Mutational analysis of a minibinder against an SRPBCC family protein

The target is an SRPBCC family protein from Actinomycetes.

Target sequence: MSVRERWVAAPPEAVWEQLADGWRYADFVVGSAHVRRVDAGWPAPGTSIHPVVGAWPLLRRGRTTSEEVDAPHRLVLTARSWPLGGARVVFDLVPRDGGTLVRLTEDAVEGPGRLVPRPLRTPLIGARNTETLARLEALARERGTAPG

Starting binder sequence: MSEEERREMRKYLKYLEIMKEIFELALKEREREGDSGATRKEREELREAIREIKQDMEVIRRLLRQ

A model of the two together, with the target as the first chain:
């Protein structure tokens, strides 16, 4: 299980706005090329976003489903993409010091990714998610600081 | 095929090489643990994933040669 945290100089609502806009998923999640479709009502539990991974003409479809929502503080997802399979992903947004402590928790739970030994997969997931949090911070601060 | 498209294919090929190597290491660990029924499905799952990755890698290599 990988846990990464990043403090963001923006309120939880500004961070939440990025998570709740499923079309922005590929802008902060490392590894997604673009989003093909977003279910109506995202991120309501049971709704999904449909990212695409690969290079044309070898495109593989993923599916990320919302499992639990407590806006603007908690989002639990199951992210499914070839070749790794499924991962449980948890965003916790904790108000702190006038901004937000963003905690990103992830581990492989389905498919062949779960069979990779934890000492190998945990640092790899963690390194990717450090970058994801940096991207999310940039997007959230852009919206929170823009006059327009 | 454009140079940008070729660059994206090379990046994707490198990603697939890394994933294949990671799954191959996981498979080796399962094989060392023995051939019990409990690990047979896991080994089969890893072999299938590796096979699929190799197939996609071969397609990309052929496209890059054009």
């Amino acid at each position: 299980m990988s846990v990464r945290e990043r403090w963001v100089a923006a309120p939880p609502e500004a961070v939440w706005e990025q998570l709740a806009d499923g079309w922005r998923y590929a802008d902060f999640v490392v590894g997604s090329a673009h989003v093909r479709r977003v279910d109506a009502g995202w991120p309501a539990p049971g709704t999904s976003i449909h990212p695409v991974v690969g290079a044309w003409p070898l495109l593989r479809r993923g599916r990320t489903t919302s499992e639990e929502v407590d806006a603007p503080h908690r989002l639990v997802l199951t992210a499914r993409s070839w070749p790794l399979g499924g991962a449980r992903v948890v965003f916790d947004l904790v108000p702190r010091d006038g901004g937000t402590l963003v905690r990103l928790t992830e581990d492989a739970v389905e498919g062949p990714g779960r069979l990779v030994p934890r000492p190998l997969r945990t640092p790899l997931i963690g390194a990717r998610n450090t970058e994801t949090l940096a991207r999310l911070e940039a997007l959230a601060r852009e919206r929170g600081t823009a006059p327009g | 095929m454009s140079e940008e498209e070729r660059r994206e294919m090379r990046k994707y090929l490198k990603y697939l090489e890394i994933m294949k190597e990671i799954f191959e290491l996981a498979l080796k660990e399962r094989e060392r643990e023995g051939d019990s029924g409990a690990t047979r499905k896991e080994r089969e799952e890893l072999r299938e994933a590796i096979r699929e990755i190799k197939q996609d890698m071969e397609v990309i290599r052929r496209l890059l040669r054009q």

Every structure and binding outcome described here is computed rather than measured.

1. The first variant is Y12D+E52R+V59A. Y12, on the binder's first helix, rests against the target's G54 and A55; on the second helix, E52 hydrogen-bonds to the target's W82 and V59 contacts its L58. Relative to the starting design, predicted binding deteriorates sharply. D12 only grazes A55, and R52 loses the hydrogen bond, although the binder's D56 gains one to W82. A short, charged aspartate probably replaces the ring's broad surface poorly.

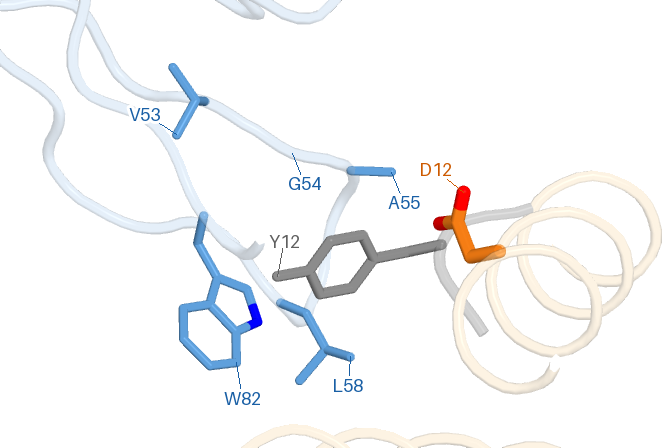
Y12D near the target's G54 and A55, with the old side chain in gray, the new one in orange and target residues in blue. Each close-up shows one of several predicted models, with close polar atoms joined by dashes; the text counts only contacts that most of the models share.

2. In I22V+F23P+I60K, I22 starts against the target's V116, L120 and L124, F23 against its P83, L84, P112 and V116, and I60 against its L58. Bearing these mutations, the binder is predicted to bind far less strongly. No reliable pose emerges. Proline may both disrupt the first helix and vacate a hydrophobic site.

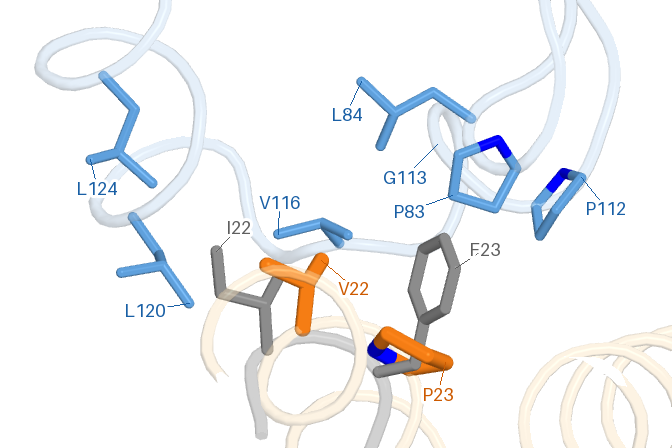
F23P and I22V, overlaid on the earlier design's pose, near the target's P83, P112, V116 and L120.

3. Y12K+M19R+E45G replaces the tyrosine beside the target's G54 and A55, a methionine on its P83 and L84, and a glutamate that lies on its G111, P112 and L115 and forms a salt bridge with its R114. The computed verdict is strongly unfavorable. The binder cannot be placed with confidence, plausibly because positive charges meet nonpolar surface while the salt bridge disappears.

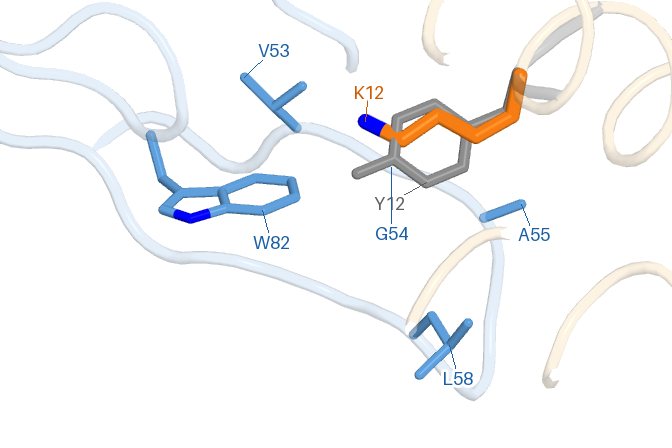
Y12K, overlaid on the earlier design's pose, near the target's G54 and A55.

4. I22L+E52Q+V59T alters the residues facing the target's V116, L120 and L124, its W82, and its L58, respectively. In terms of predicted binding, this variant is improved, and it becomes the best design so far. L22 keeps V116 and L120, Q52 keeps the hydrogen bond to W82, and T59 stays on L58, while the binder's E45 leaves the target's L115. These conservative changes largely preserve the interface, but the contacts do not explain the gain.

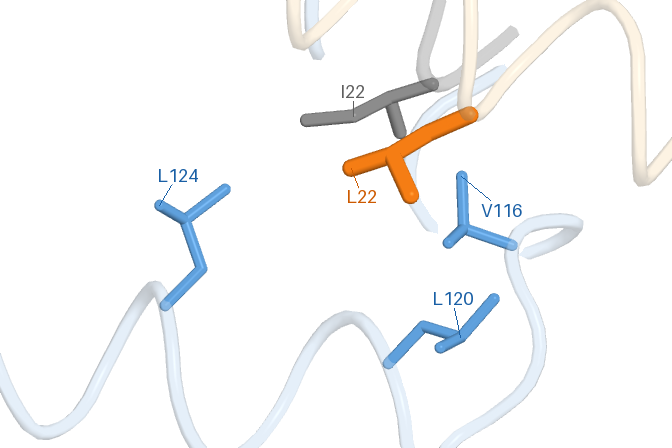
I22L beside the target's V116, L120 and L124.

5. In M9Y+L22M+E45Y, the original M9 skims the target's A55, W56 and P57, L22 contacts its V116 and L120, and E45 pairs with its R114. As far as modelled binding goes, the combination is highly detrimental. No dependable pose is found; losing the charge pair and adding bulky rings may both contribute.

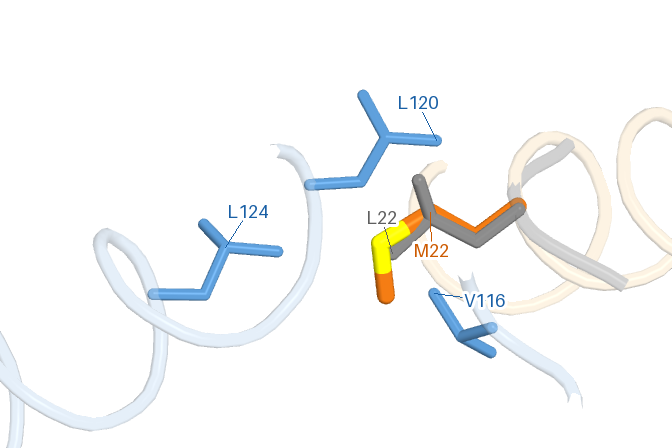
L22M beside the target's V116, L120 and L124.

6. E42Q+E45V+I60Y changes second-helix residues that meet the target's L115, R114 and L58, respectively. The predicted effect on binding is unfavorable. Q42 stays on L115, V45 contacts the target's P112 and L115, and Y60 hydrogen-bonds to the backbone of its A55 and L58. These additions apparently fail to offset the lost salt bridge.

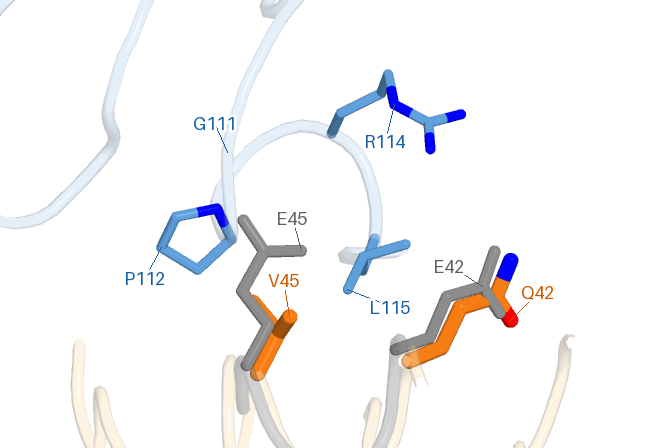
E45V and E42Q near the target's P112, R114 and L115.

7. L16A+E42A+D56Q replaces L16 on the target's W82, E42 on its L115, and D56, which contacts W82 and forms a salt bridge with the target's R60. Relative to the best design so far, predicted binding deteriorates severely. The pose is uncertain. The alanines offer less packing surface and glutamine lacks aspartate's charge, either of which could matter.

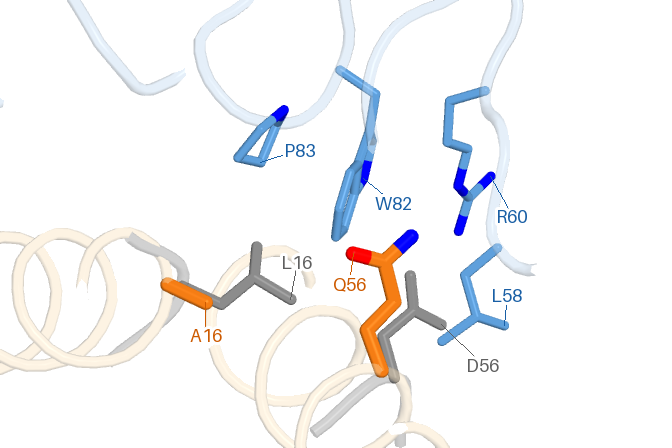
D56Q and L16A near the target's L58, R60, W82 and P83.

8. M9L+F23N+E29D alters the lightly engaged M9, the F23 ring among the target's P83, L84, P112 and V116, and E29, which has no stable contact. With these mutations, the binder is expected to bind much less strongly. L9 settles on the target's A55 and P57 and D29 remains free, but N23 only brushes L84 and P112. The small polar amide probably leaves this hydrophobic site underfilled.

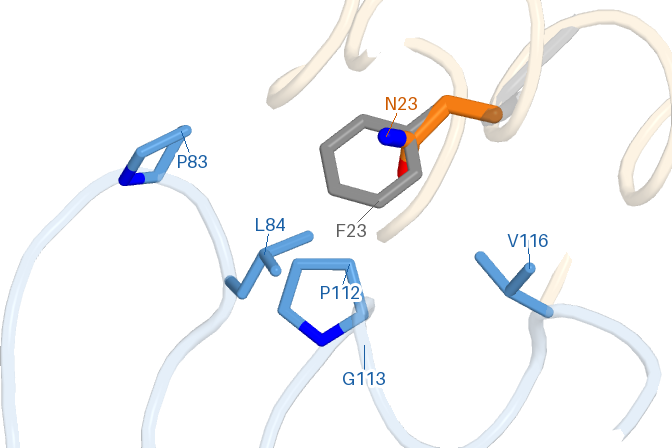
F23N among the target's P83, L84, P112 and V116.

9. M19W+A26N+A49L enlarges M19 on the target's P83 and L84, A26 near its L115 and V116, and A49 on its P112. The computed verdict is heavily unfavorable. W19 reaches the target's V116, R121 and L124, N26 hydrogen-bonds to the L115 backbone, and L49 adds the target's W82 and P83. However, the binder's Y15, W19 and F23 all leave P83, and its R30 loses a hydrogen bond to L115. The added bulk seems to displace established contacts.

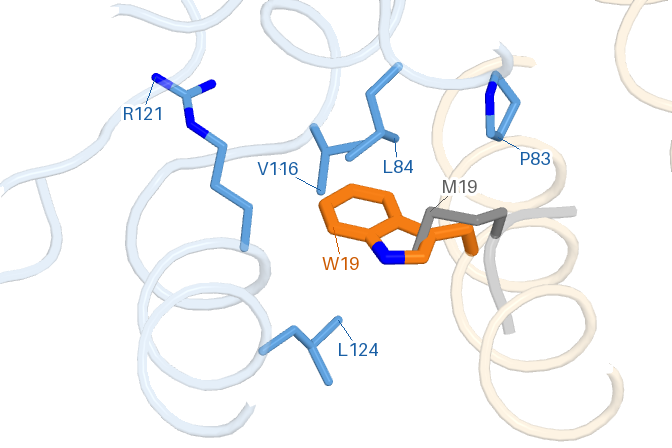
M19W near the target's P83, L84, V116, R121 and L124.

10. Y12Q+R30I+D56I replaces the ring on the target's G54 and A55, the arginine bonded to its L115 backbone, and the aspartate paired with its R60. In the prediction, binding is greatly impaired. Q12 hydrogen-bonds to the A55 backbone, but I30 has no lasting contact and I56 retains only the target's W82. Isoleucine can reproduce neither polar interaction, which likely contributes.

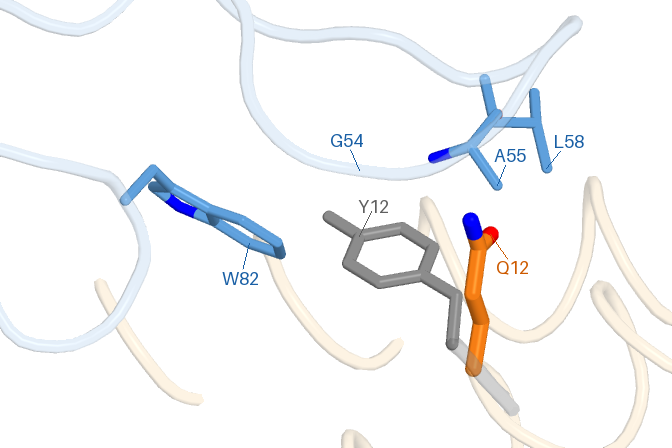
Y12Q beside the target's G54 and A55.

11. In L22K+A26I+Q52H, L22 begins on the target's V116 and L120, A26 lies just within reach of its L115 and V116, and Q52 hydrogen-bonds to its W82. For modelled binding, the set is very detrimental. No credible pose results. Lysine may suit the hydrophobic patch poorly, and isoleucine may crowd it.

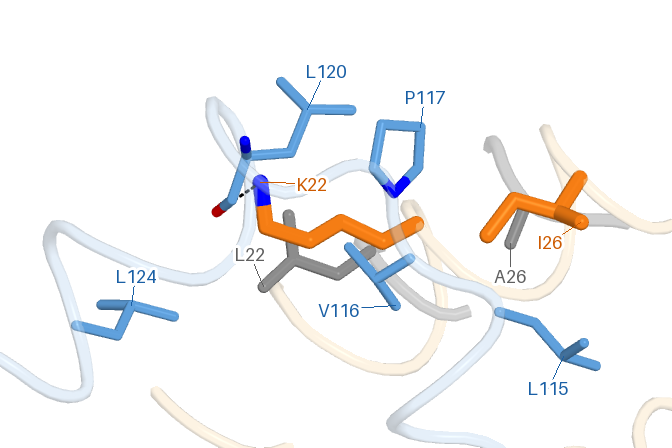
L22K and A26I near the target's L115, V116 and L120.

12. R30L+E45L+I60L puts leucine in place of the residues engaging the target's L115 backbone, R114 and L58, respectively. The expected effect on binding is unfavorable. L60 keeps L58 and L45 contacts the target's G111 and P112, but L30 disengages. Loss of the hydrogen bond and salt bridge is the likely cost.

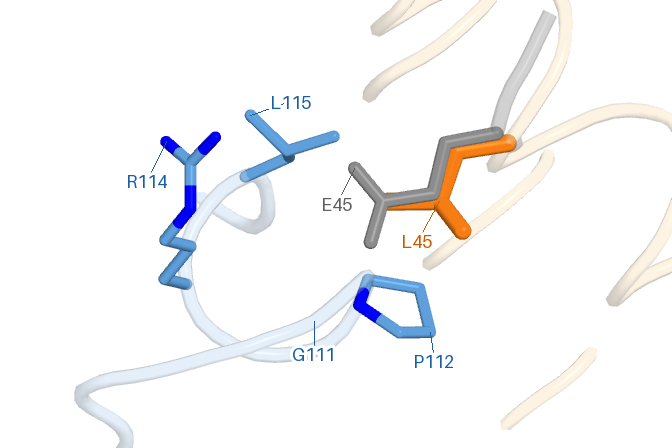
E45L near the target's G111, P112 and R114.

13. E8M+I53V+D56K changes E8, which grazes the target's A55, I53 on its W82 and P83, and D56, the partner of its R60. Against the best design so far, predicted binding deteriorates markedly. The model gives no trustworthy pose. Charge reversal could turn attraction to R60 into repulsion, while valine offers less hydrophobic surface.

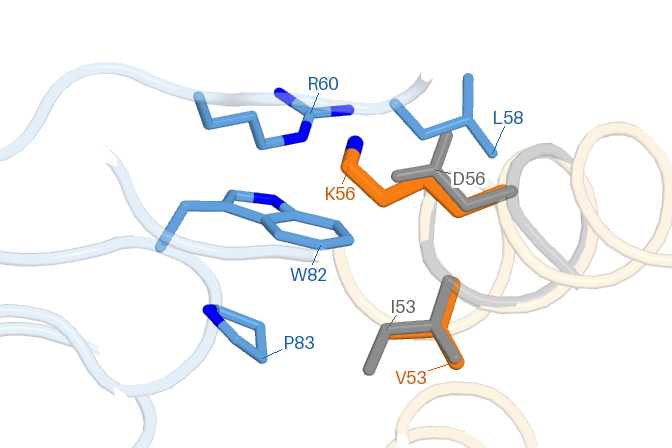
D56K and I53V, overlaid on the earlier design's pose, near the target's R60, W82 and P83.

14. F23H+E42M+Q52K replaces F23 in the hydrophobic site by the target's P83 and V116, E42 on its L115, and Q52 on its W82. Carrying these mutations, the binder is predicted to bind far more weakly. Its placement is unresolved. Histidine retains a ring but may be too polar here, though the other mutations could also be responsible.

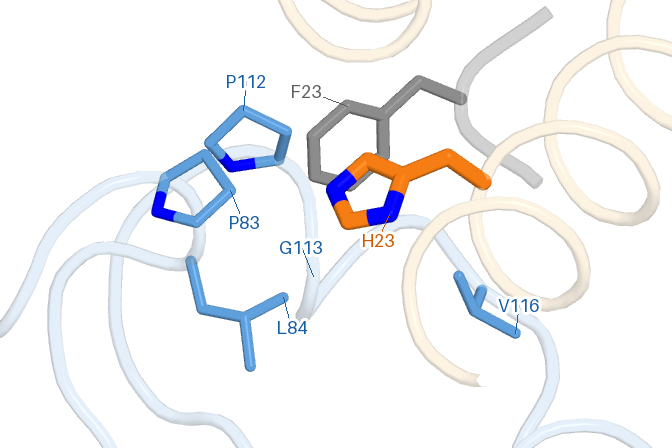
F23H among the target's P83, L84, P112 and V116.

15. E8L+L16I+E29Y alters E8 at the edge of the target's A55, L16 on its W82, and the unengaged E29. The computed verdict is unfavorable. L8 makes no stable contact and I16 scarcely reaches W82, while Y29 finds the target's P117. The binder's L22 and L25 gain packing, but its Y12 leaves A55 and its Y15 leaves the target's P83. Branching near the backbone at position 16 may shift how the helix sits.

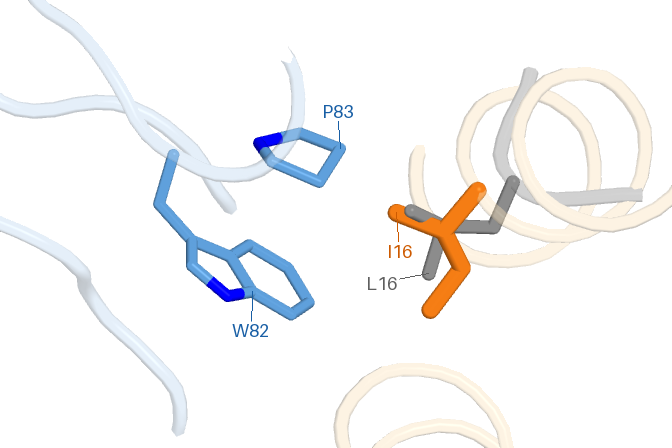
L16I beside the target's W82 and P83.

16. L22M+L25F+A26M changes L22 on the target's V116 and L120, along with L25 and A26, which lightly touch its L120 and its L115 and V116, respectively. Modelled binding is severely impaired. No convincing pose is obtained, perhaps because the larger side chains overfill this part of the interface.

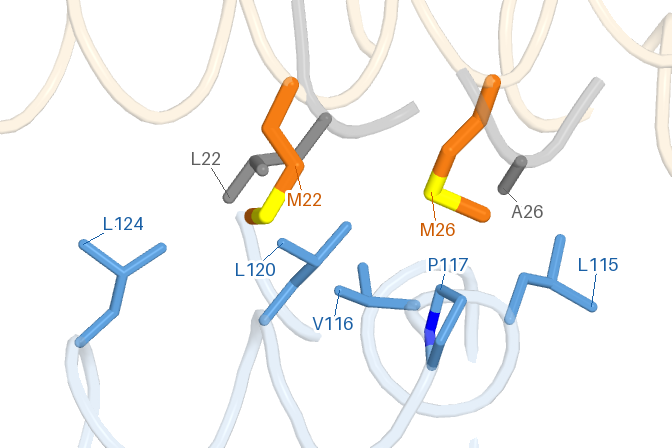
L22M and A26M near the target's L115, V116 and L120.

17. R30V+E42R+E45I replaces R30 and E42, both on the target's L115, and E45, which pairs with its R114. As far as predicted binding goes, the combination is strongly detrimental. V30 disengages, R42 stays on L115, and I45 contacts L115 and the target's P112. Extra packing elsewhere apparently cannot replace the hydrogen bond and salt bridge, and another positive charge near R114 may add to the cost.

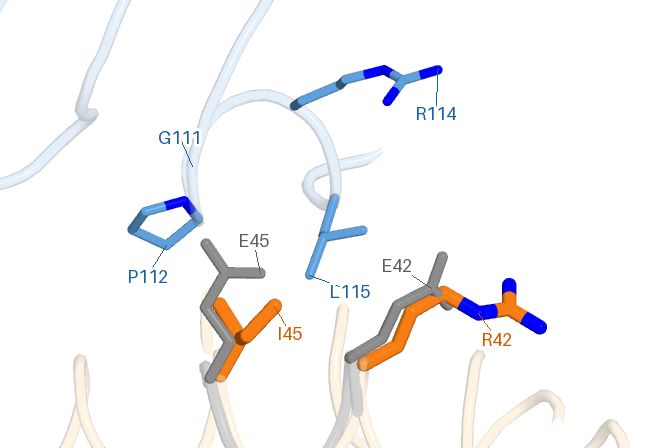
E45I and E42R near the target's P112, R114 and L115.

18. Y12F+A26P+I53M alters Y12 on the target's G54 and A55, A26 near its L115 and V116, and I53 on its W82 and P83. The predicted effect is unfavorable. F12 keeps only G54, P26 contacts L115, and M53 retains both partners. The binder's R30 loses L115 entirely and its A49 leaves the target's P112, possibly because proline distorts the first helix.

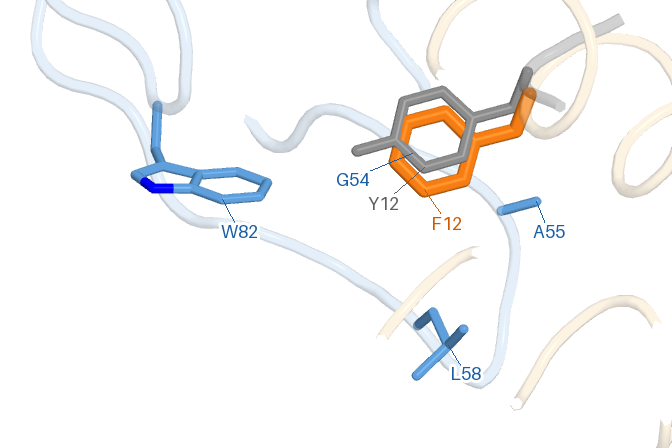
Y12F beside the target's G54 and A55.

19. In E5Q+L25I+E48R, E5 and L25 initially graze the target's W56 and L120, respectively, and E48 has no stable contact. Relative to the best design so far, predicted binding improves, and these mutations are kept. Q5 now packs against W56 and I25 against L120, while R48 remains free. The binder's L16 moves from the target's W82 to its P83, and the binder's D56 takes over from Q52 in hydrogen-bonding to W82. Closer peripheral packing may explain the gain, although no mutation is tested alone.

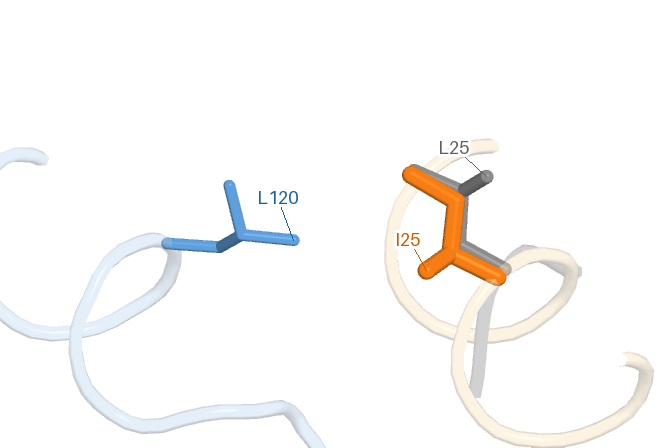
L25I beside the target's L120.

The best design overall combines I22L+E52Q+V59T with E5Q+L25I+E48R. It has a confidently modelled interface and is predicted to bind better than the starting design.

Final binder sequence: MSEEQRREMRKYLKYLEIMKELFEIALKEREREGDSGATRKEREELRRAIRQIKQDMETIRRLLRQ

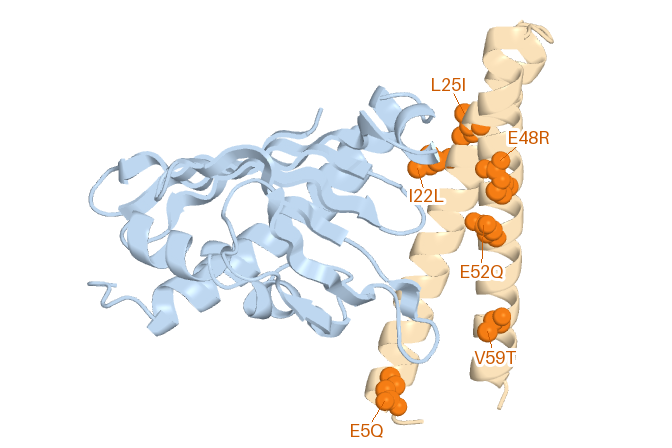
The final complex, with the target in pale blue, the binder in pale orange and side chains that differ from the start as orange spheres.

Because the mutations come in groups, preferences at single positions remain inferences. The predictions favor a hydrophobic binder face: Y15, L16, M19, F23 and I53 around the target's W82, P83 and L84, and L22 and I25 toward its V116 and L120. They also favor tyrosine at binder position 12 against the target's G54 and A55, small residues at 26 and 49, and, tentatively, neutral glutamines at 5 and 52.

Around this face, the predictions favor keeping the binder's E45 paired with the target's R114, its D56 with the target's R60, and its R30 hydrogen-bonded to the target's L115 backbone. They disfavor trading these polar residues for hydrophobic ones, placing charged or polar side chains at binder positions 19, 22 and 23, introducing proline into the first helix, and adding bulk where the surfaces already meet.